Client: Which surface does my minibinder cover on the addiction module toxin RelE from Lentisphaera?

The target: MRVILTKSVKKWLDKEKNVRNANIIAAAEEVVLGSFEANLGGNLYKKRISNSTNKGKSSGSRLIVAFKHGDRFFVLHVFNKNESENISSKEKAILIQRAKQYFQLDEEQLSKAMKAKVLFEIKKDN

The starting binder: MSEYERLMREAFKALKEGDDEKAEKLAEKILIEMHEEIIKEFGLEDLGLTPEEFYEKGGVDMVMLLVVIEIEEEEQ

Backbone model:
């Protein structure tokens, strides 16, 4: 399974002290197995992420992810702990169209997007 | 050439050069100044989106993706 972040999610992850690549990959694996907070339709899911600290602090951060089939899992958006959990119908329509664009990428386009640092494939601690 | 095409090519050049800050600024400019063209490209024209709404909902990421997949490198 390839876990792929948008540039905005990557920038968030780089600043986040309590979330590592492994936490996002584990969340993706759980979504594939049917574990998520919401199925938004359009192959979109809302999923809470665990943080890596053991100090009893739960992550309040939630991902909007796109997964349809195959080996590609896209992380489109992140909500921080204090942000609203509600997604308007307008917001959902935008996310659905974003997901469609990512699902339509062929391997050459995906490679080009990664080379240009517009999309980022993450791996557990390397 | 249209202003849209010119800005898209400038953003692609910035990405190719690794100038991420310039590429993001150009993508934001495209999203704001060419809003009607962008929402039409993604089939979102019926939603009544403002440029600000689209910017807040990941529009810059979409513009940068569009730049990468739509602008072709020309052969020498």
């Amino acid at each position: 399974m390839r876990v792929i972040l948008t540039k905005s999610v990557k920038k968030w992850l780089d600043k986040e002290k309590n979330v590592r690549n492994a936490n996002i990959i584990a969340a993706a694996e759980e979504v594939v197995l049917g574990s998520f907070e919401a199925n938004l339709g359009g192959n979109l899911y809302k999923k809470r992420i665990s943080n890596s600290t053991n100090k009893g602090k739960s992550s309040g951060s939630r991902l909007i992810v796109a997964f349809k089939h195959g080996d590609r899992f896209f992380v489109l958006h992140v909500f921080n702990k204090n942000e609203s959990e509600n997604i308007s119908s307008k917001e959902k329509a935008i996310l659905i169209q974003r997901a469609k664009q990512y699902f339509q990428l062929d391997e050459e386009q995906l490679s080009k997007a990664m080379k240009a640092k517009v999309l980022f494939e993450i791996k557990k601690d390397n | 050439m249209s202003e849209y095409e010119r800005l898209m090519r400038e953003a692609f050049k910035a990405l190719k050069e690794g100038d991420d800050e310039k590429a993001e600024k150009l993508a934001e400019k495209i999203l704001i100044e060419m809003h009607e063209e962008i929402i039409k490209e993604f089939g979102l024209e019926d939603l009544g989106l403002t440029p600000e709404e689209f910017y807040e909902k990941g529009g810059v990421d979409m513009v940068m993706l569009l730049v990468v997949i739509e602008i072709e490198e020309e052969e020498q």

Consultant: It covers the target helix running from K90 to Y102, the following stretch through V118, and a patch around K7 and S8. The structures and binding changes are all computed, not measured.

Client: Each trial is compared with the parent sequence, the best so far. What about E to M at position 24 with D to T at position 61?

Consultant: Predicted binding is reduced. Binder E24 gives up its salt bridge to target K11, and T61 loses the aspartate's hydrogen bonds to target S8 and salt bridge to R98. Either loss could be responsible.

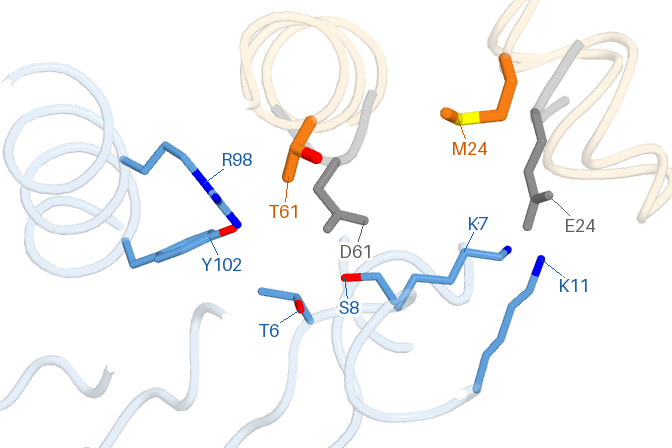
E to M at position 24 and D to T at position 61, with old side chains gray, new ones orange, and target residues including S8, K11 and R98 blue. Throughout, dashed lines are the polar contacts of just the one model drawn; the description keeps to bonds found in a majority of the models.

Client: And L to M at position 47 with I to L at position 69?

Consultant: Predicted binding is unchanged. Binder M47 rests against target K90 and A93, while L69 adds L105 to its Q109 contact. These look like equivalent hydrophobic swaps.

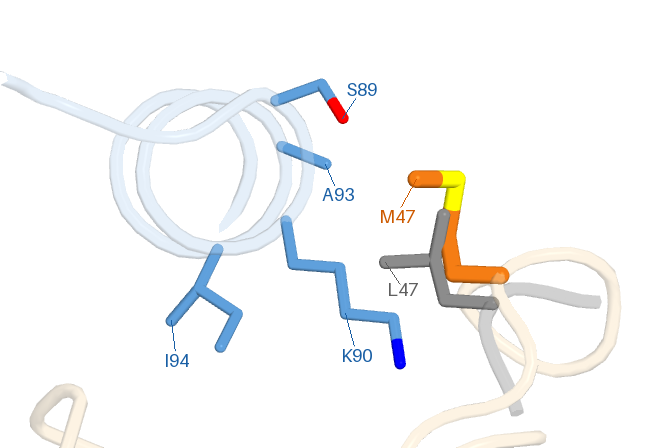
L to M at position 47, with target K90, A93 and I94.

Client: Next is L to I at position 49 with K to A at position 57.

Consultant: The modelled interface improves, and this becomes the parent sequence. Binder I49 keeps target K90 and I94. A57 loses the salt bridge to target E91 but retains its packing and backbone hydrogen bond to R98. Binder L44 also gains target A93 and I94, so closer packing may contribute, though neither mutation can be credited alone.

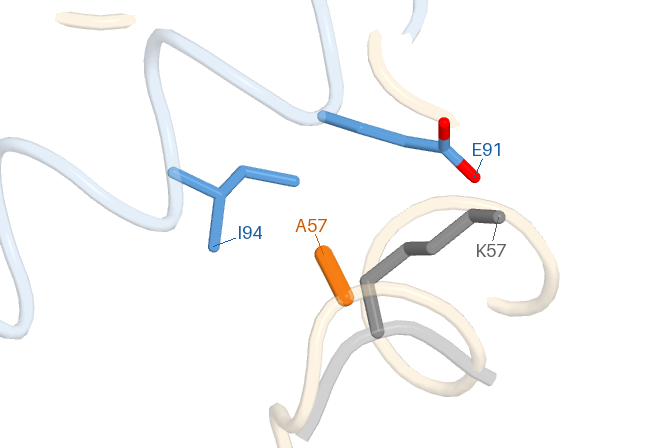
K to A at position 57, with target E91 and I94.

Client: What follows from M to F at position 34 with A to M at position 57?

Consultant: Predicted binding is stronger, so both mutations carry forward. Binder M57 reaches target H77, F79 and L95 as well as E91 and I94, plausibly filling a largely hydrophobic pocket that alanine leaves open. Position 34 has no stable target contact either way, but an indirect effect remains possible.

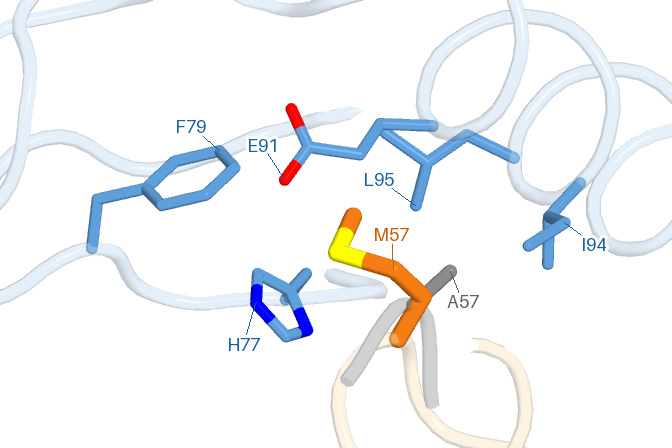
A to M at position 57, with target H77, F79, E91, I94 and L95.

Client: How about E to Y at both positions 53 and 72?

Consultant: The pair is predicted to impair binding. Binder Y53 trades a salt bridge with target K90 for packing and a hydrogen bond to S88, while Y72 leans on K112. Beside these lysines, negative charge may be worth more than aromatic bulk.

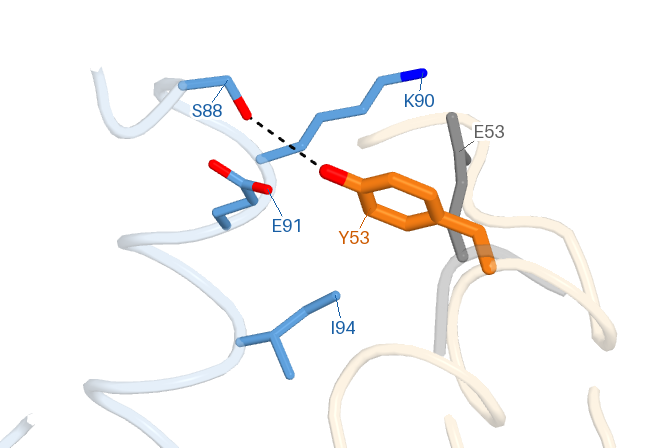
E to Y at position 53, with target S88, K90 and I94.

Client: Then E to D at position 24 with E to K at position 56?

Consultant: Predicted binding holds level. Binder D24 pairs with both target K7 and K11, and K56 with E91. The extra salt bridges bring no net gain, perhaps because exposed charges are already well served by water.

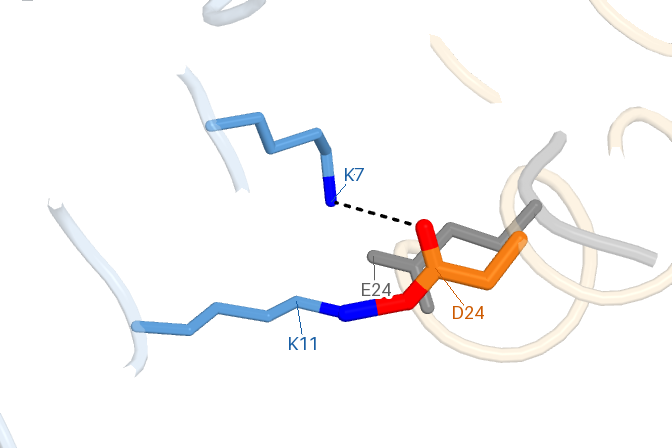
E to D at position 24, with target K7 and K11.

Client: Suppose E to D at position 24 comes with M to E at position 64?

Consultant: Predicted binding is again unchanged. Binder D24 bridges the same lysines, and E64 exchanges packing on target K7 and V118 for a salt bridge to K7, which may compensate.

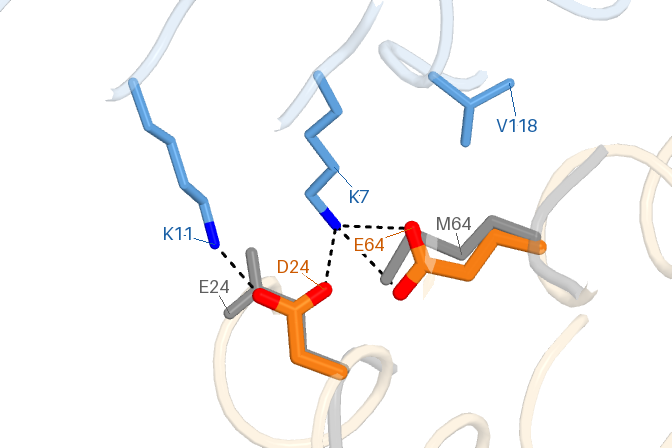
E to D at position 24 and M to E at position 64, with target K7, K11 and V118.

Client: What of L to Y at position 47 with E to K at position 56?

Consultant: The modelled interface neither improves nor deteriorates. Binder Y47 settles on target A93, while K56 only grazes H77 and E91. Both positions seem peripheral.

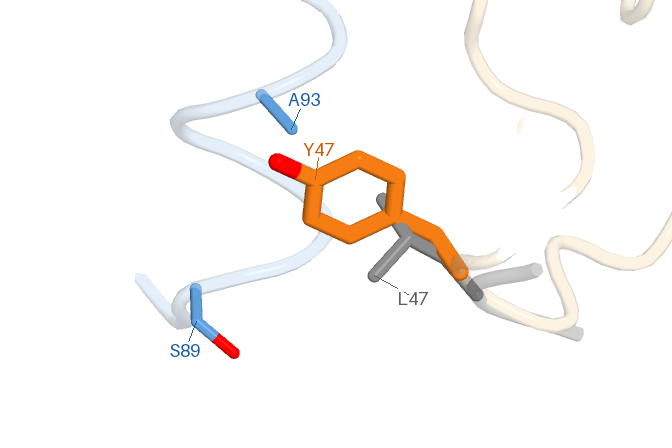
L to Y at position 47, with target S89 and A93.

Client: And L to M at position 15 with D to L at position 61?

Consultant: Predicted binding is weaker. Binder M15 shifts from target V118 to A116. L61 cannot reproduce the parent's hydrogen bonds to target T6 and S8 or its salt bridge to R98, the likelier cost in such a polar site.

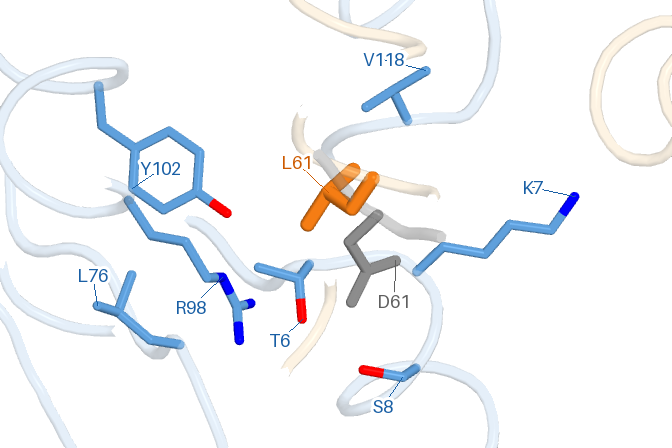
D to L at position 61, with target T6, S8 and R98.

Client: How does M to A at position 64 fare with E to K at position 73?

Consultant: The modelled interface deteriorates. Binder A64 keeps target V118 but loses K7, and K73 loses the glutamate's faint contact with K112. The shorter side chain or the added positive charge could be the cause.

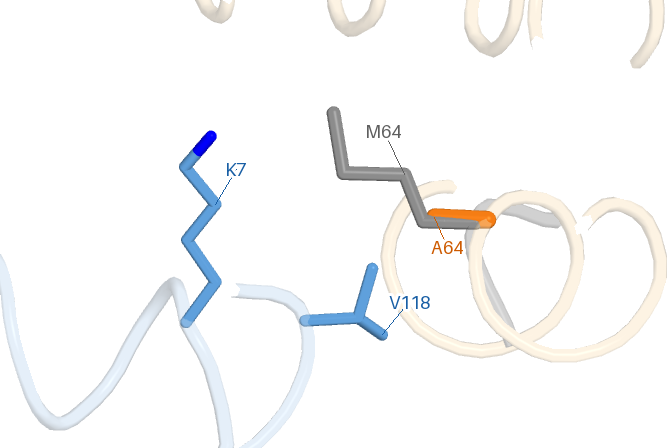
M to A at position 64, with target K7 and V118.

Client: What about D to S at position 20 with E to Y at position 56?

Consultant: Predicted binding stays about the same. Binder S20 loses the salt bridge to target K7, while Y56 lies against F79 and hydrogen bonds to E83. The effects may cancel, or both may be small.

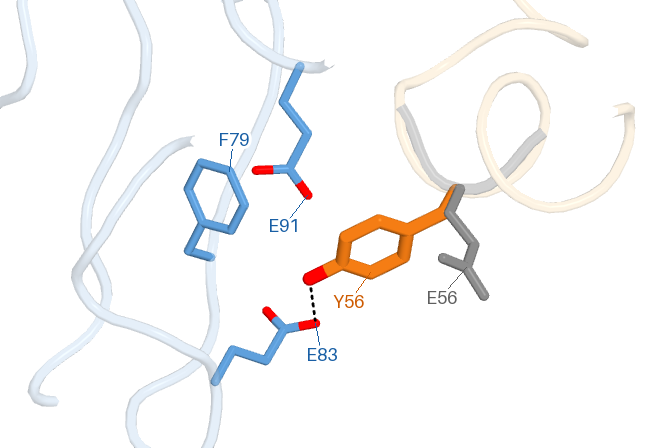
E to Y at position 56, with target F79, E83 and E91.

Client: Now I to M at position 49 with M to L at position 64.

Consultant: These leave predicted binding unchanged. Binder M49 still covers target I94, and L64 keeps V118 while losing K7. That lost contact alone therefore seems insufficient to explain the alanine trial.

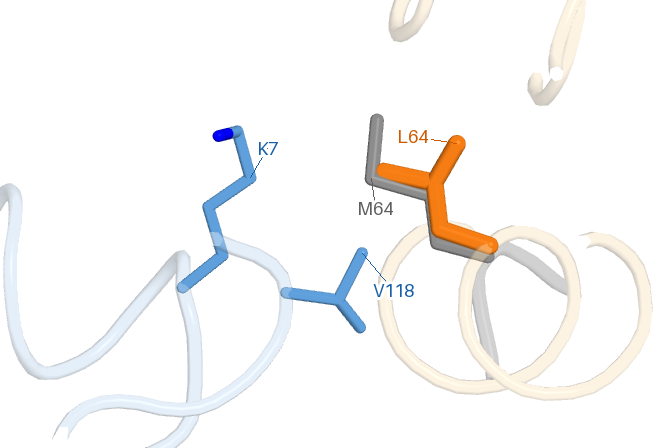
M to L at position 64, with target K7 and V118.

Client: And D to E at position 20 with M to L at position 57?

Consultant: There is no clear shift in predicted binding. Binder E20 preserves the salt bridge to target K7. L57 misses F79 but retains the rest of the pocket, which apparently accepts either hydrophobic side chain.

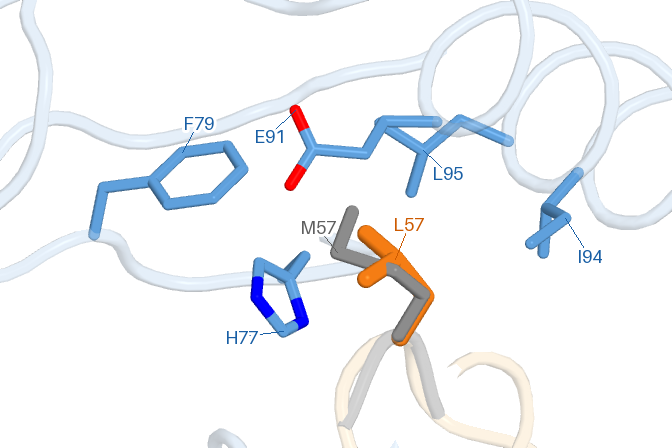
M to L at position 57, with target H77, F79, I94 and L95.

Client: What happens with G to Y at position 58 and V to D at position 68?

Consultant: Predicted binding is greatly reduced. Binder D68 hydrogen bonds to the target A113 backbone but loses valine's packing on K112, A113 and V118, placing a charge on a hydrophobic patch. Y58 gains contacts with target I94, R98 and Q101, yet replacing a loop glycine may strain the binder. Both could contribute.

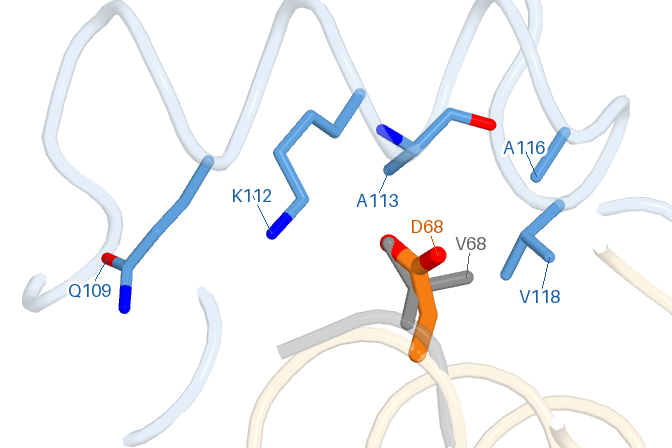
V to D at position 68, with target K112, A113 and V118.

Client: How about F to Y at position 42 with D to E at position 61?

Consultant: This combination is predicted to impair binding. Binder Y42 hydrogen bonds to target Q101 instead of packing against it. E61 keeps the hydrogen bonds and salt bridge, so the contacts offer no clear explanation, though its extra length may fit less well.

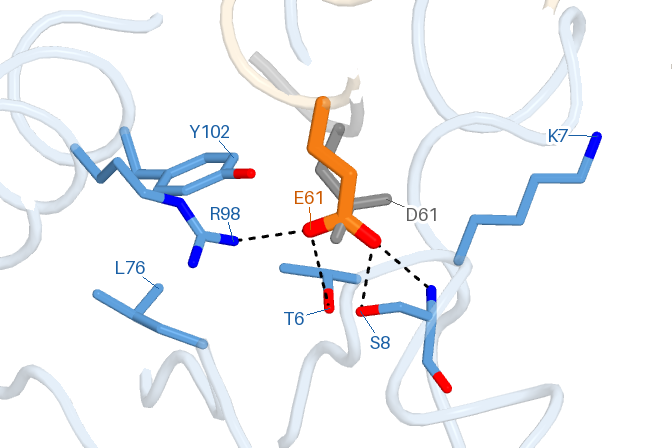
D to E at position 61, with target T6, S8 and R98.

Client: And M to Q at position 62 with V to Q at position 68?

Consultant: The modelled interface deteriorates. Binder Q62 hydrogen bonds to target R98 but leaves Q101 and Y102, while Q68 merely brushes the patch that valine covers. Lost hydrophobic packing is a plausible cause at either position.

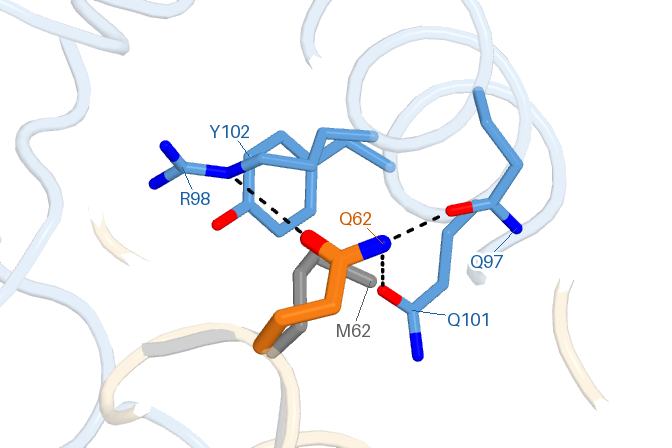
M to Q at position 62, with target R98, Q101 and Y102.

Client: What about D to H at position 20 with L to M at position 47?

Consultant: Predicted binding is unchanged. Binder H20 replaces the salt bridge to target K7 with a hydrogen bond and touches K117, while M47 again meets K90 and A93. Both positions appear tolerant.

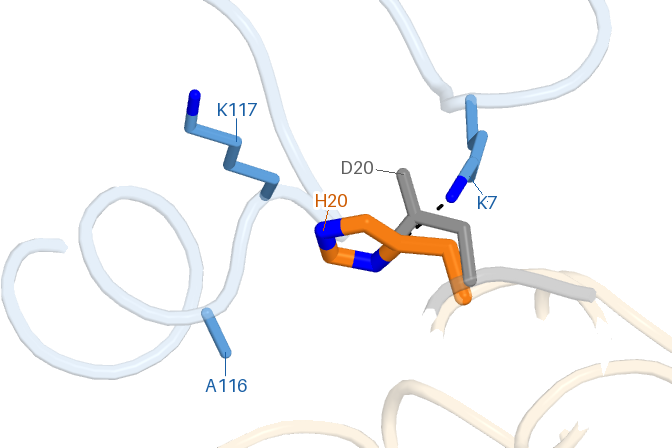
D to H at position 20, with target K7, A116 and K117.

Client: Which design is best overall, and what does this target want?

Consultant: The best carries M to F at position 34, L to I at position 49 and K to M at position 57. Its predicted binding is much stronger than the starting binder's, with a confidently modelled interface.

Its sequence: MSEYERLMREAFKALKEGDDEKAEKLAEKILIEFHEEIIKEFGLEDLGITPEEFYEMGGVDMVMLLVVIEIEEEEQ

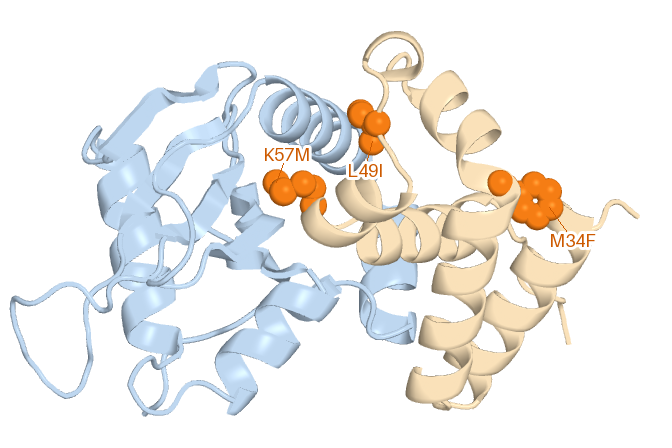
The whole final complex, with the target pale blue, the binder pale orange, and side chains that differ from the start as orange spheres.

Consultant: The predictions favor methionine or leucine at binder position 57, in the pocket by target H77, I94 and L95, with a hydrophobic residue at 49 covering I94. They favor aspartate at 61 for target T6, S8 and R98, methionine at 62 against Y102, and valine at 68 against A113 and V118. Binder positions 20, 47 and 56 accept varied side chains, but extra contacts there bring no predicted gain.

Because the mutations come in pairs, the cautions are inferences. The predictions argue against replacing binder D61, putting polar residues at 62 or 68, adding bulk at 58, shrinking 64 to alanine, or removing the glutamates near target K90 and K112.